# Substitutions in a nanobody modelled against a zeta toxin domain

The starting design was a 124-residue nanobody that sat against a strand and neighboring helices of a zeta toxin domain-containing protein from Microlunatus. All structures and binding outcomes here were predicted, not measured.

Target: MLMPTVSSSRPTRESPRPDAAYDLVLVGGVPGAGKSTAIAQATDDLDHVRAVDPEDISWWLRRQLPAGTPYHSYRWLVHFLHTVRVLIQLLQGPAAGRRLVVHDPGTRVRRRGLFLALAHLAGWRTVLLYVDVDRSAAQDGQRRRGRVVESFDEHWHSWQALRPQLVANAEQSGPPRADQATQVGSTLARSEPSDAVLLVDRATAARTLRQLC

Starting design: QVQLQESGGGLEQAGDSLRLSCAASGLTSSNTLYGWFRQAPGKEREFVAYILVRVGITYYTNSVKGRFTISRDNAKNTVYLQMNSLKPEDTAVYYCARGVFFINGEDEETYDYWGQGTQVTVSS

Predicted structure:
């Protein structure tokens, strides 16, 4: 006599939430904020999550190039390939029970806007997750990676312009006031009212990201 | 201006359940952090739970995991703390708090607005 087959559900904290409202997470913040670490800690053991990080492309290209090739000579290709890779993933559209996590390597408004516009057209439900750090902590993170981003000051200034707008927008119950609309619009221009925007610190980034997945 | 009013506290026996409510008045954003804190006599106020309203993410201190549930009524601008399997060590004044969506919700300094507190007493 064969034992009856039992249909099992395996509710674990690693499983996707059955009623999850979001299937795309864009992880933002200045260089050195800990974005790649948070993504790895949150998603490395989750089969249903695809993480797209320019660091993967950077490591792959470094293996193909002569030893000692300076990063600045192929940085454009890393960013180009990352952008293409993200666009391909977005065009495939969301799939039930699957998640996409995208490392946004900076505070570049135009690329983020392109990702959001395509995500909305392809039907993704999006969370923008920003990792908040002090300037010194971000610079320490870059030193530990052995790579100084030449445009760090530009990214930091963009972040300092964005952060108060995120805080002010979170404290208001209505749409942003007209006198703030251009900056909020340019930074969050492609976000929809159904999109979520979260600001986390470095200590909580991986935990929060995991719960979104 | 945001004001928070807790209700639902009282005297219960160990093993019983109780639901606390926190009604928020004033305009609120969907990107809001709500937390529950408690202060037992002679102790410092401690974190109990928080909820990130927009995404429904919740987090609990270890001593209440599996027993307490934080939730929100989307229509009523009200946050609840469902407390099941009450223990005498749950006896405290419970405070509702509201902050921005900075995810450091275990830290009292994250929260800008506080309620007056509601007493929960659990007898053995």
């Amino acid at each position: 006599m064969l034992m009856p087959t039992v249909s099992s559900s395996r509710p674990t904290r690693e499983s996707p939430r059955p009623d999850a409202a979001y299937d795309l997470v864009l992880v933002g913040g200045v260089p050195g904020a800990g974005k790649s670490t948070a993504i790895a800690q949150a998603t490395d053991d989750l089969d249903h999550v695809r993480a797209v990080d320019p660091e993967d492309i950077s490591w792959w290209l470094r293996r193909q190039l002569p030893a000692g090739t300076p990063y600045h000579s192929y940085r454009w290709l890393v960013h180009f390939l990352h952008t293409v890779r993200v666009l391909i993933q977005l065009l495939q559209g969301p799939a039930a029970g699957r998640r996409l996590v995208v490392h946004d390597p900076g505070t570049r408004v135009r690329r983020r806007g392109l990702f959001l516009a395509l995500a909305h057209l392809a039907g993704w439900r999006t969370v923008l997750l920003y990792v908040d750090v002090d300037r010194s902590a971000a610079q320490d993170g870059q030193r530990r990676r052995g790579r100084v981003v030449e445009s760090f000051d530009e990214h930091w200034h963009s972040w300092q312009a964005l952060r108060p707008q995120l805080v002010a927008n979170a404290e208001q119950s209505g749409p942003p006031r007209a006198d703030q609309a251009t900056q909020v619009g340019s930074t969050l221009a492609r976000s929809e009212p159904s999109d979520a925007v979260l600001l986390v610190d470095r200590a909580t980034a991986a935990r929060t990201l995991r719960q979104l997945c | 201006q945001v004001q928070l009013q807790e209700s639902g506290g009282g005297l219960e026996q160990a093993g019983d359940s109780l639901r606390l409510s926190c009604a928020a008045s004033g305009l609120t954003s969907s990107n809001t952090l709500y937390g529950w804190f408690r202060q037992a006599p002679g102790k410092e106020r401690e974190f109990v739970a928080y909820i990130l309203v927009r995404v429904g993410i919740t987090y609990y201190t270890n001593s209440v995991k599996g027993r307490f549930t934080i939730s929100r009524d989307n229509a009523k601008n009200t946050v609840y703390l469902q407390m099941n399997s009450l223990k005498p060590e749950d006896t405290a004044v419970y405070y509702c708090a509201r902050g921005v969506f900075f995810i450091n919700g275990e830290d009292e300094e994250t929260y800008d607005y506080w309620g007056q507190g509601t007493q929960v007493t659990v007898s053995s």

Residues are numbered sequentially along each chain, without an antibody scheme. The binder's CDR3 lay along the target strand around Leu199, CDR2 reached Tyr22 and the helix bearing Arg207, and CDR1 met Ala170. Each round modified the parent, the best design so far. Substituted residues are always the binder's, and their partners the target's.

## Round 1: Leu27 to Arg, Val55 to Ala, Phe102 to Arg

Leu27 (CDR1) grazed Ser173, Val55 (CDR2) rested on Tyr22, Leu198 and Leu212, and Phe102 (CDR3) on Arg163, Val167 and Leu199. Given these substitutions, the binder was predicted to bind far worse. No reliable pose emerged. Reduced hydrophobic contact and a positive charge near Arg163 may have contributed.

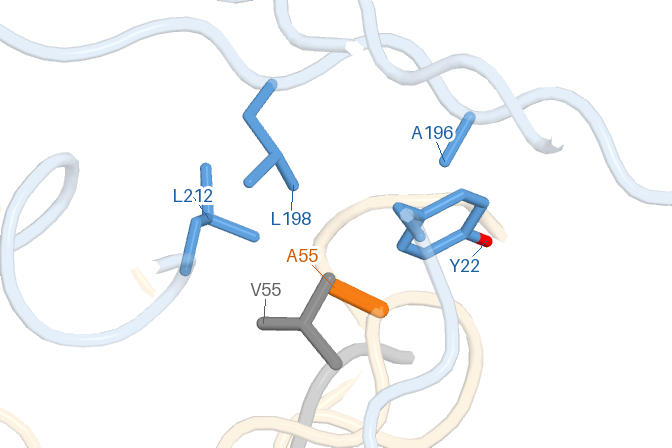
Val55 to Ala near target Tyr22, Leu198 and Leu212, with the old side chain gray, the new one orange and target residues blue. In every panel, a dashed line is a polar contact in that particular model; some don't hold up in repeat predictions, and the text doesn't count them.

## Round 2: Val55 to Met, Phe102 to Asp

Both original residues covered largely nonpolar patches, around Leu198 and Leu199 respectively. For this variant, predicted affinity fell sharply, and its placement was uncertain. Aspartate could in principle pair with Arg163, but would poorly replace a ring against Val167 and Leu199.

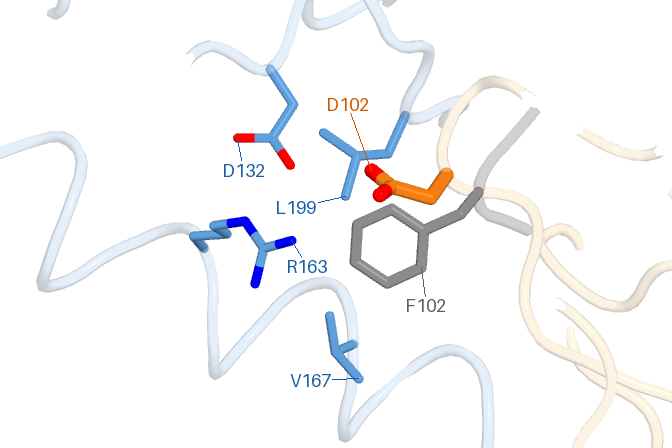
Phe102 to Asp, laid onto the parent's pose, near target Arg163, Val167 and Leu199.

## Round 3: Ile57 to Val, Tyr59 to Val

In CDR2, Ile57 contacted Gln211 and Leu212, while Tyr59 lay against Arg207 and hydrogen-bonded to it. With both shortened, modelled binding weakened greatly, leaving no dependable pose. Valine cannot supply tyrosine's hydroxyl or ring, which plausibly loosened the hold on this helix.

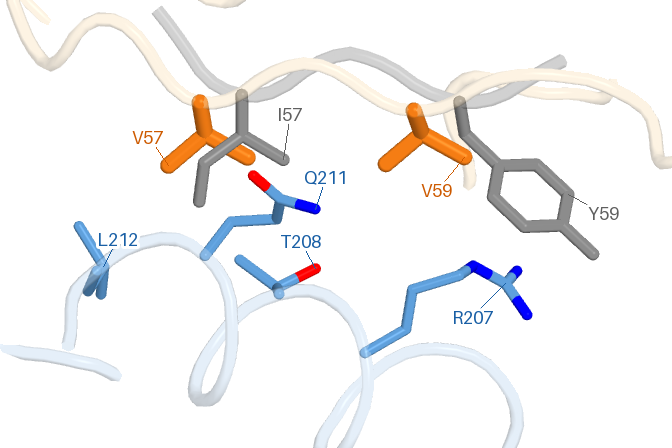
Ile57 to Val and Tyr59 to Val near target Arg207, Gln211 and Leu212.

## Round 4: Val55 to Thr, Phe101 to Leu

Val55 sat by Tyr22 and Leu198, and Phe101 (CDR3) filled the space among Leu166, Ala170 and Val197 through Leu199. The computed effect was strongly unfavorable for binding, and the complex was poorly defined. A hydroxyl in nonpolar surroundings, reduced bulk at 101, or both could have been responsible.

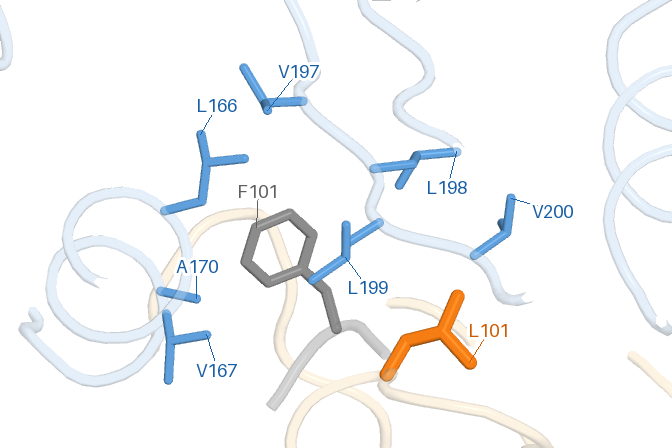
Phe101 to Leu, laid onto the parent's pose, near target Leu166, Ala170, Leu198 and Leu199.

## Round 5: Arg54 to Ser, Val55 to Ala, Phe101 to Arg

Arg54 (CDR2) hydrogen-bonded to Tyr22 and the backbone from Pro193 to Asp195, while Val55 and Phe101 both touched Leu198. The substitutions were predicted to make a looser binder, and no convincing pose was found. Serine lacks arginine's reach, and a charge at 101 probably suited the hydrophobic surface poorly.

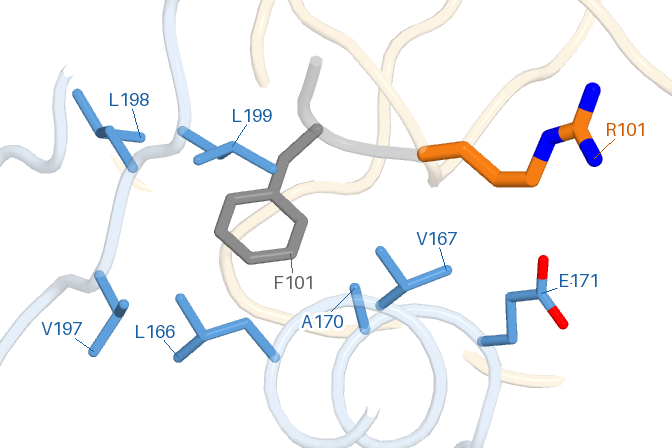
Phe101 to Arg, laid onto the parent's pose, near target Leu166, Ala170 and Leu199.

## Round 6: Asn31 to Val, Arg54 to Ile

Asn31 (CDR1) rested against Ala170, and Arg54 bonded to Tyr22 and nearby backbone. So modified, the binder was expected to bind worse. Its position was unresolved. Isoleucine cannot form arginine's side-chain hydrogen bonds, which this parent may have needed.

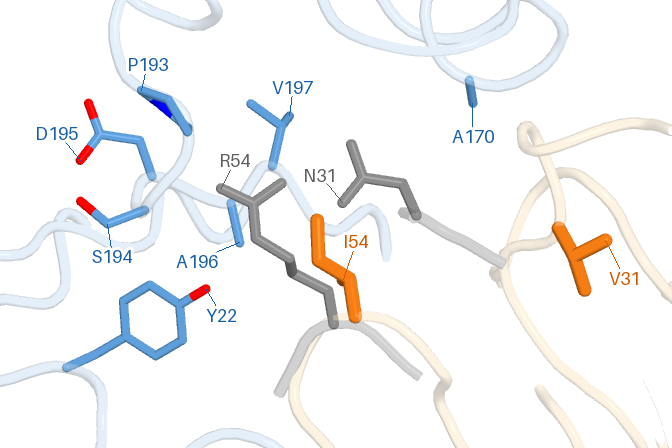
Arg54 to Ile and Asn31 to Val near target Tyr22, Ala170 and Pro193 through Val197.

## Round 7: Arg54 to Ser, Val100 to Pro, Phe101 to Arg

Val100 (CDR3) touched Glu171, Arg54 held the backbone around Ser194, and Phe101 lay by Leu166. Computed affinity dropped steeply, with no trustworthy pose. Proline may have distorted CDR3, adding to the liabilities suspected in round 5.

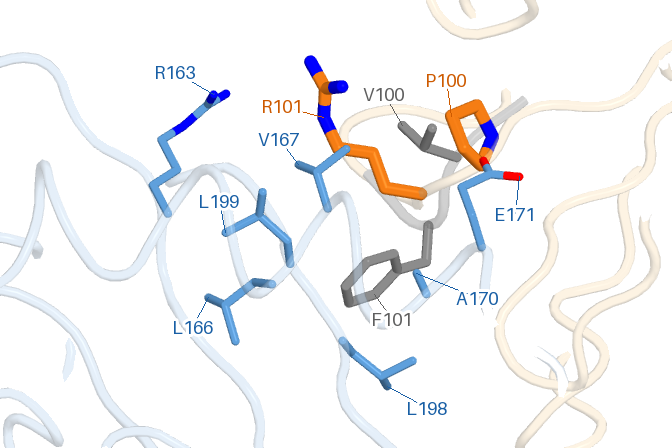
Phe101 to Arg and Val100 to Pro near target Leu166, Ala170, Glu171 and Leu199.

## Round 8: Val100 to Lys, Asp107 to Asn

Val100 lay against Glu171, whereas Asp107 (CDR3) had no persistent partner. With these substitutions, predicted binding improved. Lys100 kept the contact and added a salt bridge to Glu171, while Asn107 remained unengaged. Charge pairing was the likelier cause, especially with the binder's acidic Asp112 also near Glu171, but neither substitution was tested alone. This variant became the parent.

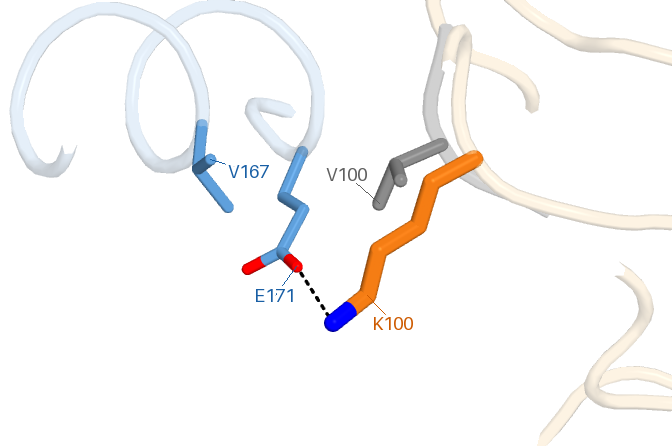
Val100 to Lys near target Val167 and Glu171.

## Round 9: Asn31 to Lys, Ile57 to Leu, Phe101 to Val

In this parent, Asn31 touched Ala170 and hydrogen-bonded to the Val197 backbone. Ile57 met Gln211 and Leu212, and Phe101 spanned Leu166, Val167, Ala170, Leu198 and Leu199. The modelled effect on binding was highly unfavorable, and no settled pose resulted. Removing the ring while placing a charge nearby may have left that surface poorly covered.

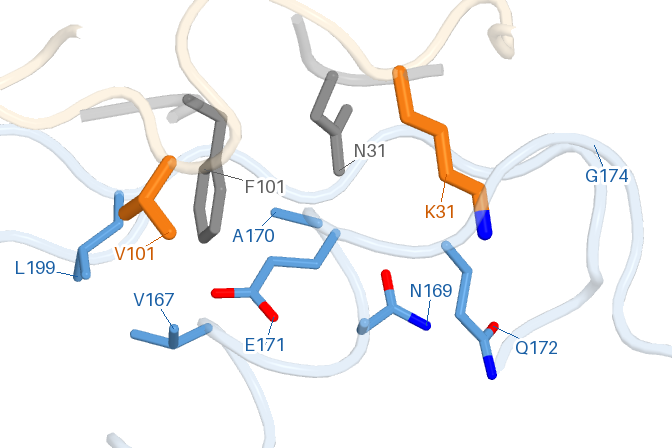
Phe101 to Val and Asn31 to Lys near target Val167, Ala170, Glu171 and Leu199.

## Round 10: Asn31 to Ile, Leu52 to Ile, Arg54 to Glu

Asn31 and Arg54 both bonded to target backbone, while Leu52 (CDR2) made no lasting contact. The combination gave a looser binder in the prediction. The pose shifted, with Ile31 only brushing Ala170 and Val197, Ile52 skimming Leu198 and Glu54 grazing Tyr22. Hydrogen bonds had apparently been traded for marginal contacts.

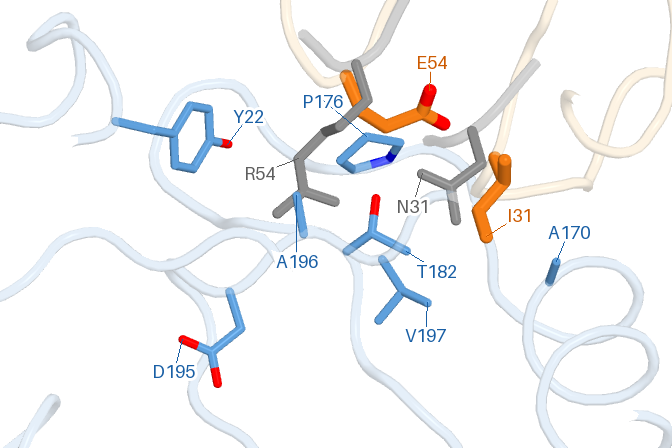
Arg54 to Glu and Asn31 to Ile near target Tyr22, Ala170, Asp195 and Val197.

## Round 11: Asn31 to Leu, Phe101 to Val

Asn31 and Phe101 both touched Ala170, with the ring extending to Leu166 and Leu198. Given this pair, the binder was predicted to bind about as well as the parent, which was retained. In a shifted pose, Leu31 contacted Leu166, Ala170, Val197 and Leu198, while Val101 kept Val167 and Leu199. Leucine seemed to compensate by occupying space the ring had vacated.

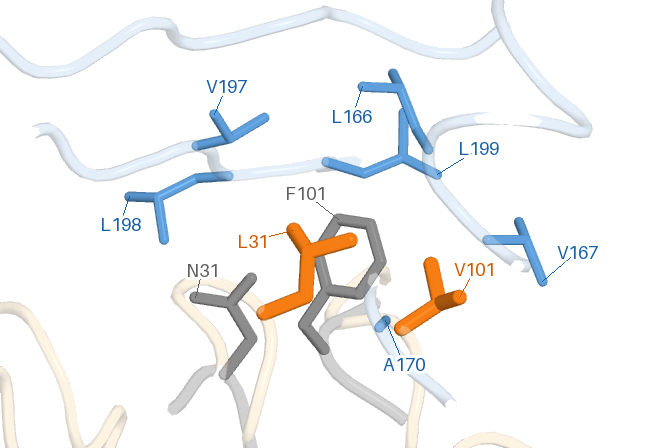
Phe101 to Val and Asn31 to Leu near target Leu166, Ala170 and Val197 through Leu199.

## Round 12: Arg54 to Ser, Phe101 to Arg, Glu106 to Pro

Glu106 (CDR3) formed a salt bridge with Arg207, Arg54 bonded to Tyr22 and backbone, and Phe101 covered the Leu198 patch. Expected affinity fell far below the parent's, and the pose was indeterminate. Proline cannot form the salt bridge, whose loss probably compounded the other changes.

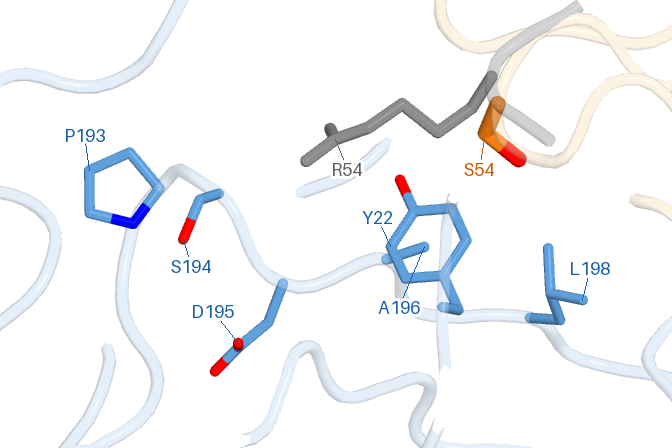
Arg54 to Ser, laid onto the parent's pose, near target Tyr22 and Pro193 through Ala196.

## Round 13: Leu27 to Lys, Asn31 to Leu

Leu27 lightly touched Ser173, and Asn31 engaged Ala170 and Val197. With both replaced, computed binding weakened. Lys27 settled against Ser173, and Leu31 against Ala170, Leu198 and Leu199. As the pose moved, binder Ser30 gained a hydrogen bond to the Val197 backbone, but Arg54 lost its bonds to Tyr22 and Ser194. Leu31 may have competed with the retained Phe101, although Lys27 could also have been responsible.

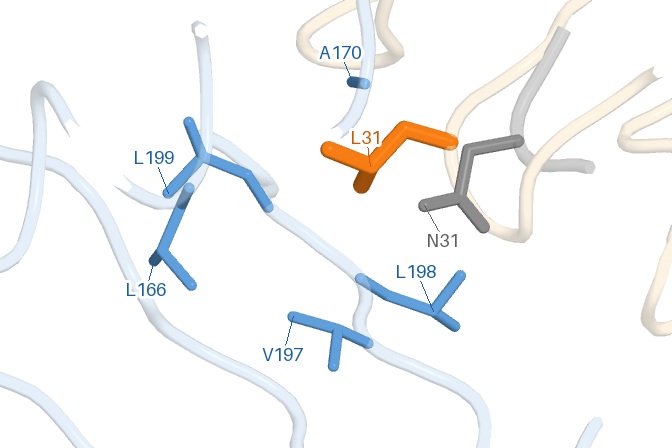
Asn31 to Leu near target Ala170, Leu198 and Leu199.

## Round 14: Asn31 to Leu, Leu33 to Ala, Phe101 to Val

Asn31 and Phe101 bordered Ala170, while Leu33 (CDR1) had no steady target contact. The predicted effect was strongly favorable for binding, and this variant became the parent. Leu31 met Ala170, Leu198 and Leu199, and Val101 met Val167 and Glu171. In the shifted pose, binder Ser30 bonded to the Val197 backbone and Ile57 reached Thr208, while Arg54 gave up bonds to Tyr22, Pro193 and Ser194.

Only Leu33 to Ala distinguished this variant from round 11, so it accounted for the gain in that background. Since Ala33 also lacked a target partner, contacts did not explain this directly. The smaller side chain may have let the loops settle differently.

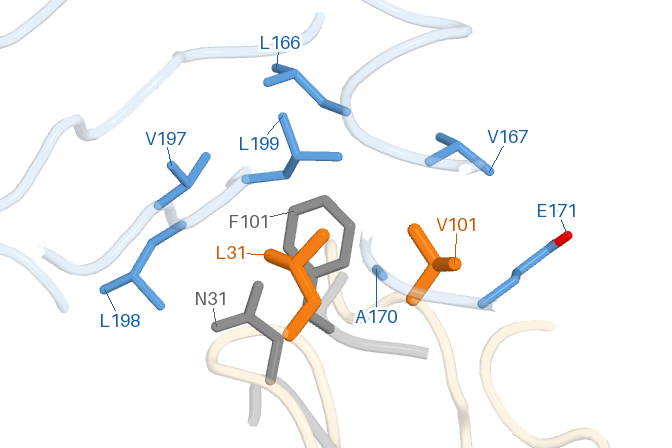
Phe101 to Val and Asn31 to Leu near target Val167, Ala170, Glu171, Leu198 and Leu199.

## Round 15: Leu31 to Asn, Phe102 to Tyr, Asn107 to Ser

Leu31 covered Ala170, Leu198 and Leu199, Phe102 now only skimmed Leu199 and Val200, and Asn107 was unengaged. The substitutions made a much looser binder in the model. Asn31 bonded to the Val197 backbone, Tyr102 bonded to Thr208, and Ser107 found no steady partner. Arg54 regained backbone bonds, but Ser30 lost its own. With neither Leu31 nor Phe101 present, the hydrophobic patch was probably underfilled.

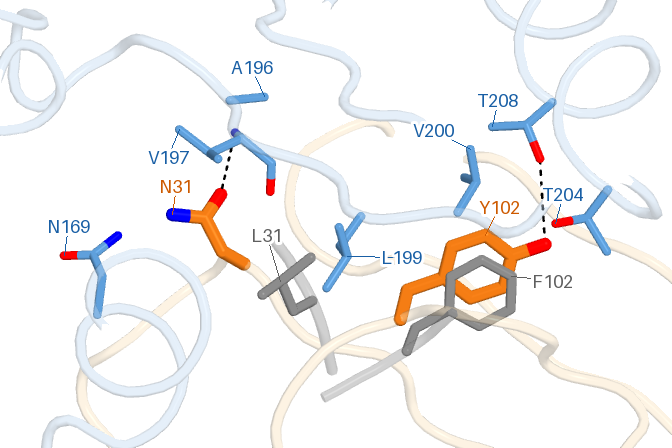
Leu31 to Asn and Phe102 to Tyr near target Val197, Val200 and Thr208.

## Round 16: Leu31 to Lys, Val55 to Ile, Glu106 to Asp

Leu31 occupied the hydrophobic patch, Val55 touched Tyr22, and Glu106 paired with Arg207. So altered, the binder was expected to bind far worse, and it could not be placed reliably. Lysine likely mismatched the patch, and the shorter aspartate may have struggled to reach Arg207.

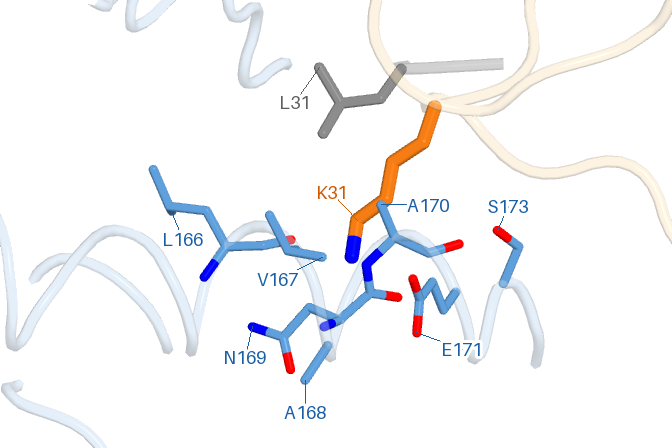
Leu31 to Lys, laid onto the parent's pose, near target Leu166, Val167 and Ala170.

## The resulting design

The best design came from round 14 and carried Asn31 to Leu, Leu33 to Ala, Val100 to Lys, Phe101 to Val and Asp107 to Asn. It was predicted to bind far better than the start, through a confidently modelled interface.

Final design: QVQLQESGGGLEQAGDSLRLSCAASGLTSSLTAYGWFRQAPGKEREFVAYILVRVGITYYTNSVKGRFTISRDNAKNTVYLQMNSLKPEDTAVYYCARGKVFINGENEETYDYWGQGTQVTVSS

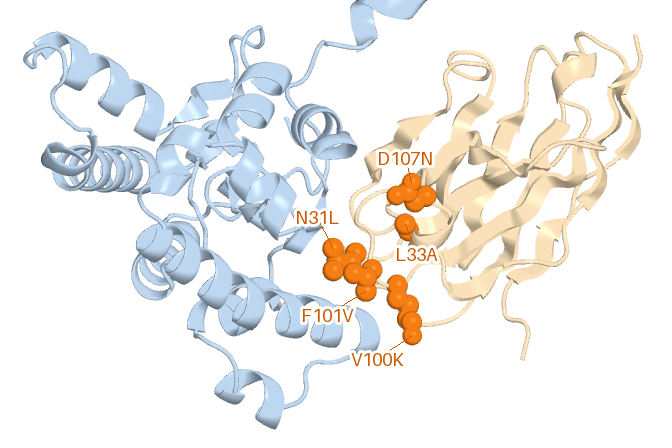
The final complex, with the target pale blue, the binder pale orange and side chains that differ from the start as orange spheres.

## What the predictions favored

The predictions favored a large nonpolar side chain against target Ala170, Leu198 and Leu199, supplied first by binder Phe101 and best by Leu31 combined with Val101 and a small Ala33. They also favored lysine at 100 beside target Glu171, although its salt bridge was not evident in the final model.

On the target's Arg207 helix, the best design kept polar partners for the arginine (Tyr50, Tyr59 and Glu106) and a nonpolar Ile57 against Thr208, Gln211 and Leu212. Elsewhere, binder Val55 met Tyr22, Ile103 lay along Leu199 through Asp201, and Ser30 and Asn104 hydrogen-bonded to the Val197 backbone and Asp201, respectively.

The predictions disfavored variants with charges at 31, 101 or 102, prolines at 100 or 106, or replacements at 54, 55, 57 or 59, although Arg54's hydrogen bonds were dispensable in the final pose. These substitutions always came in combination, so their individual costs remained uncertain.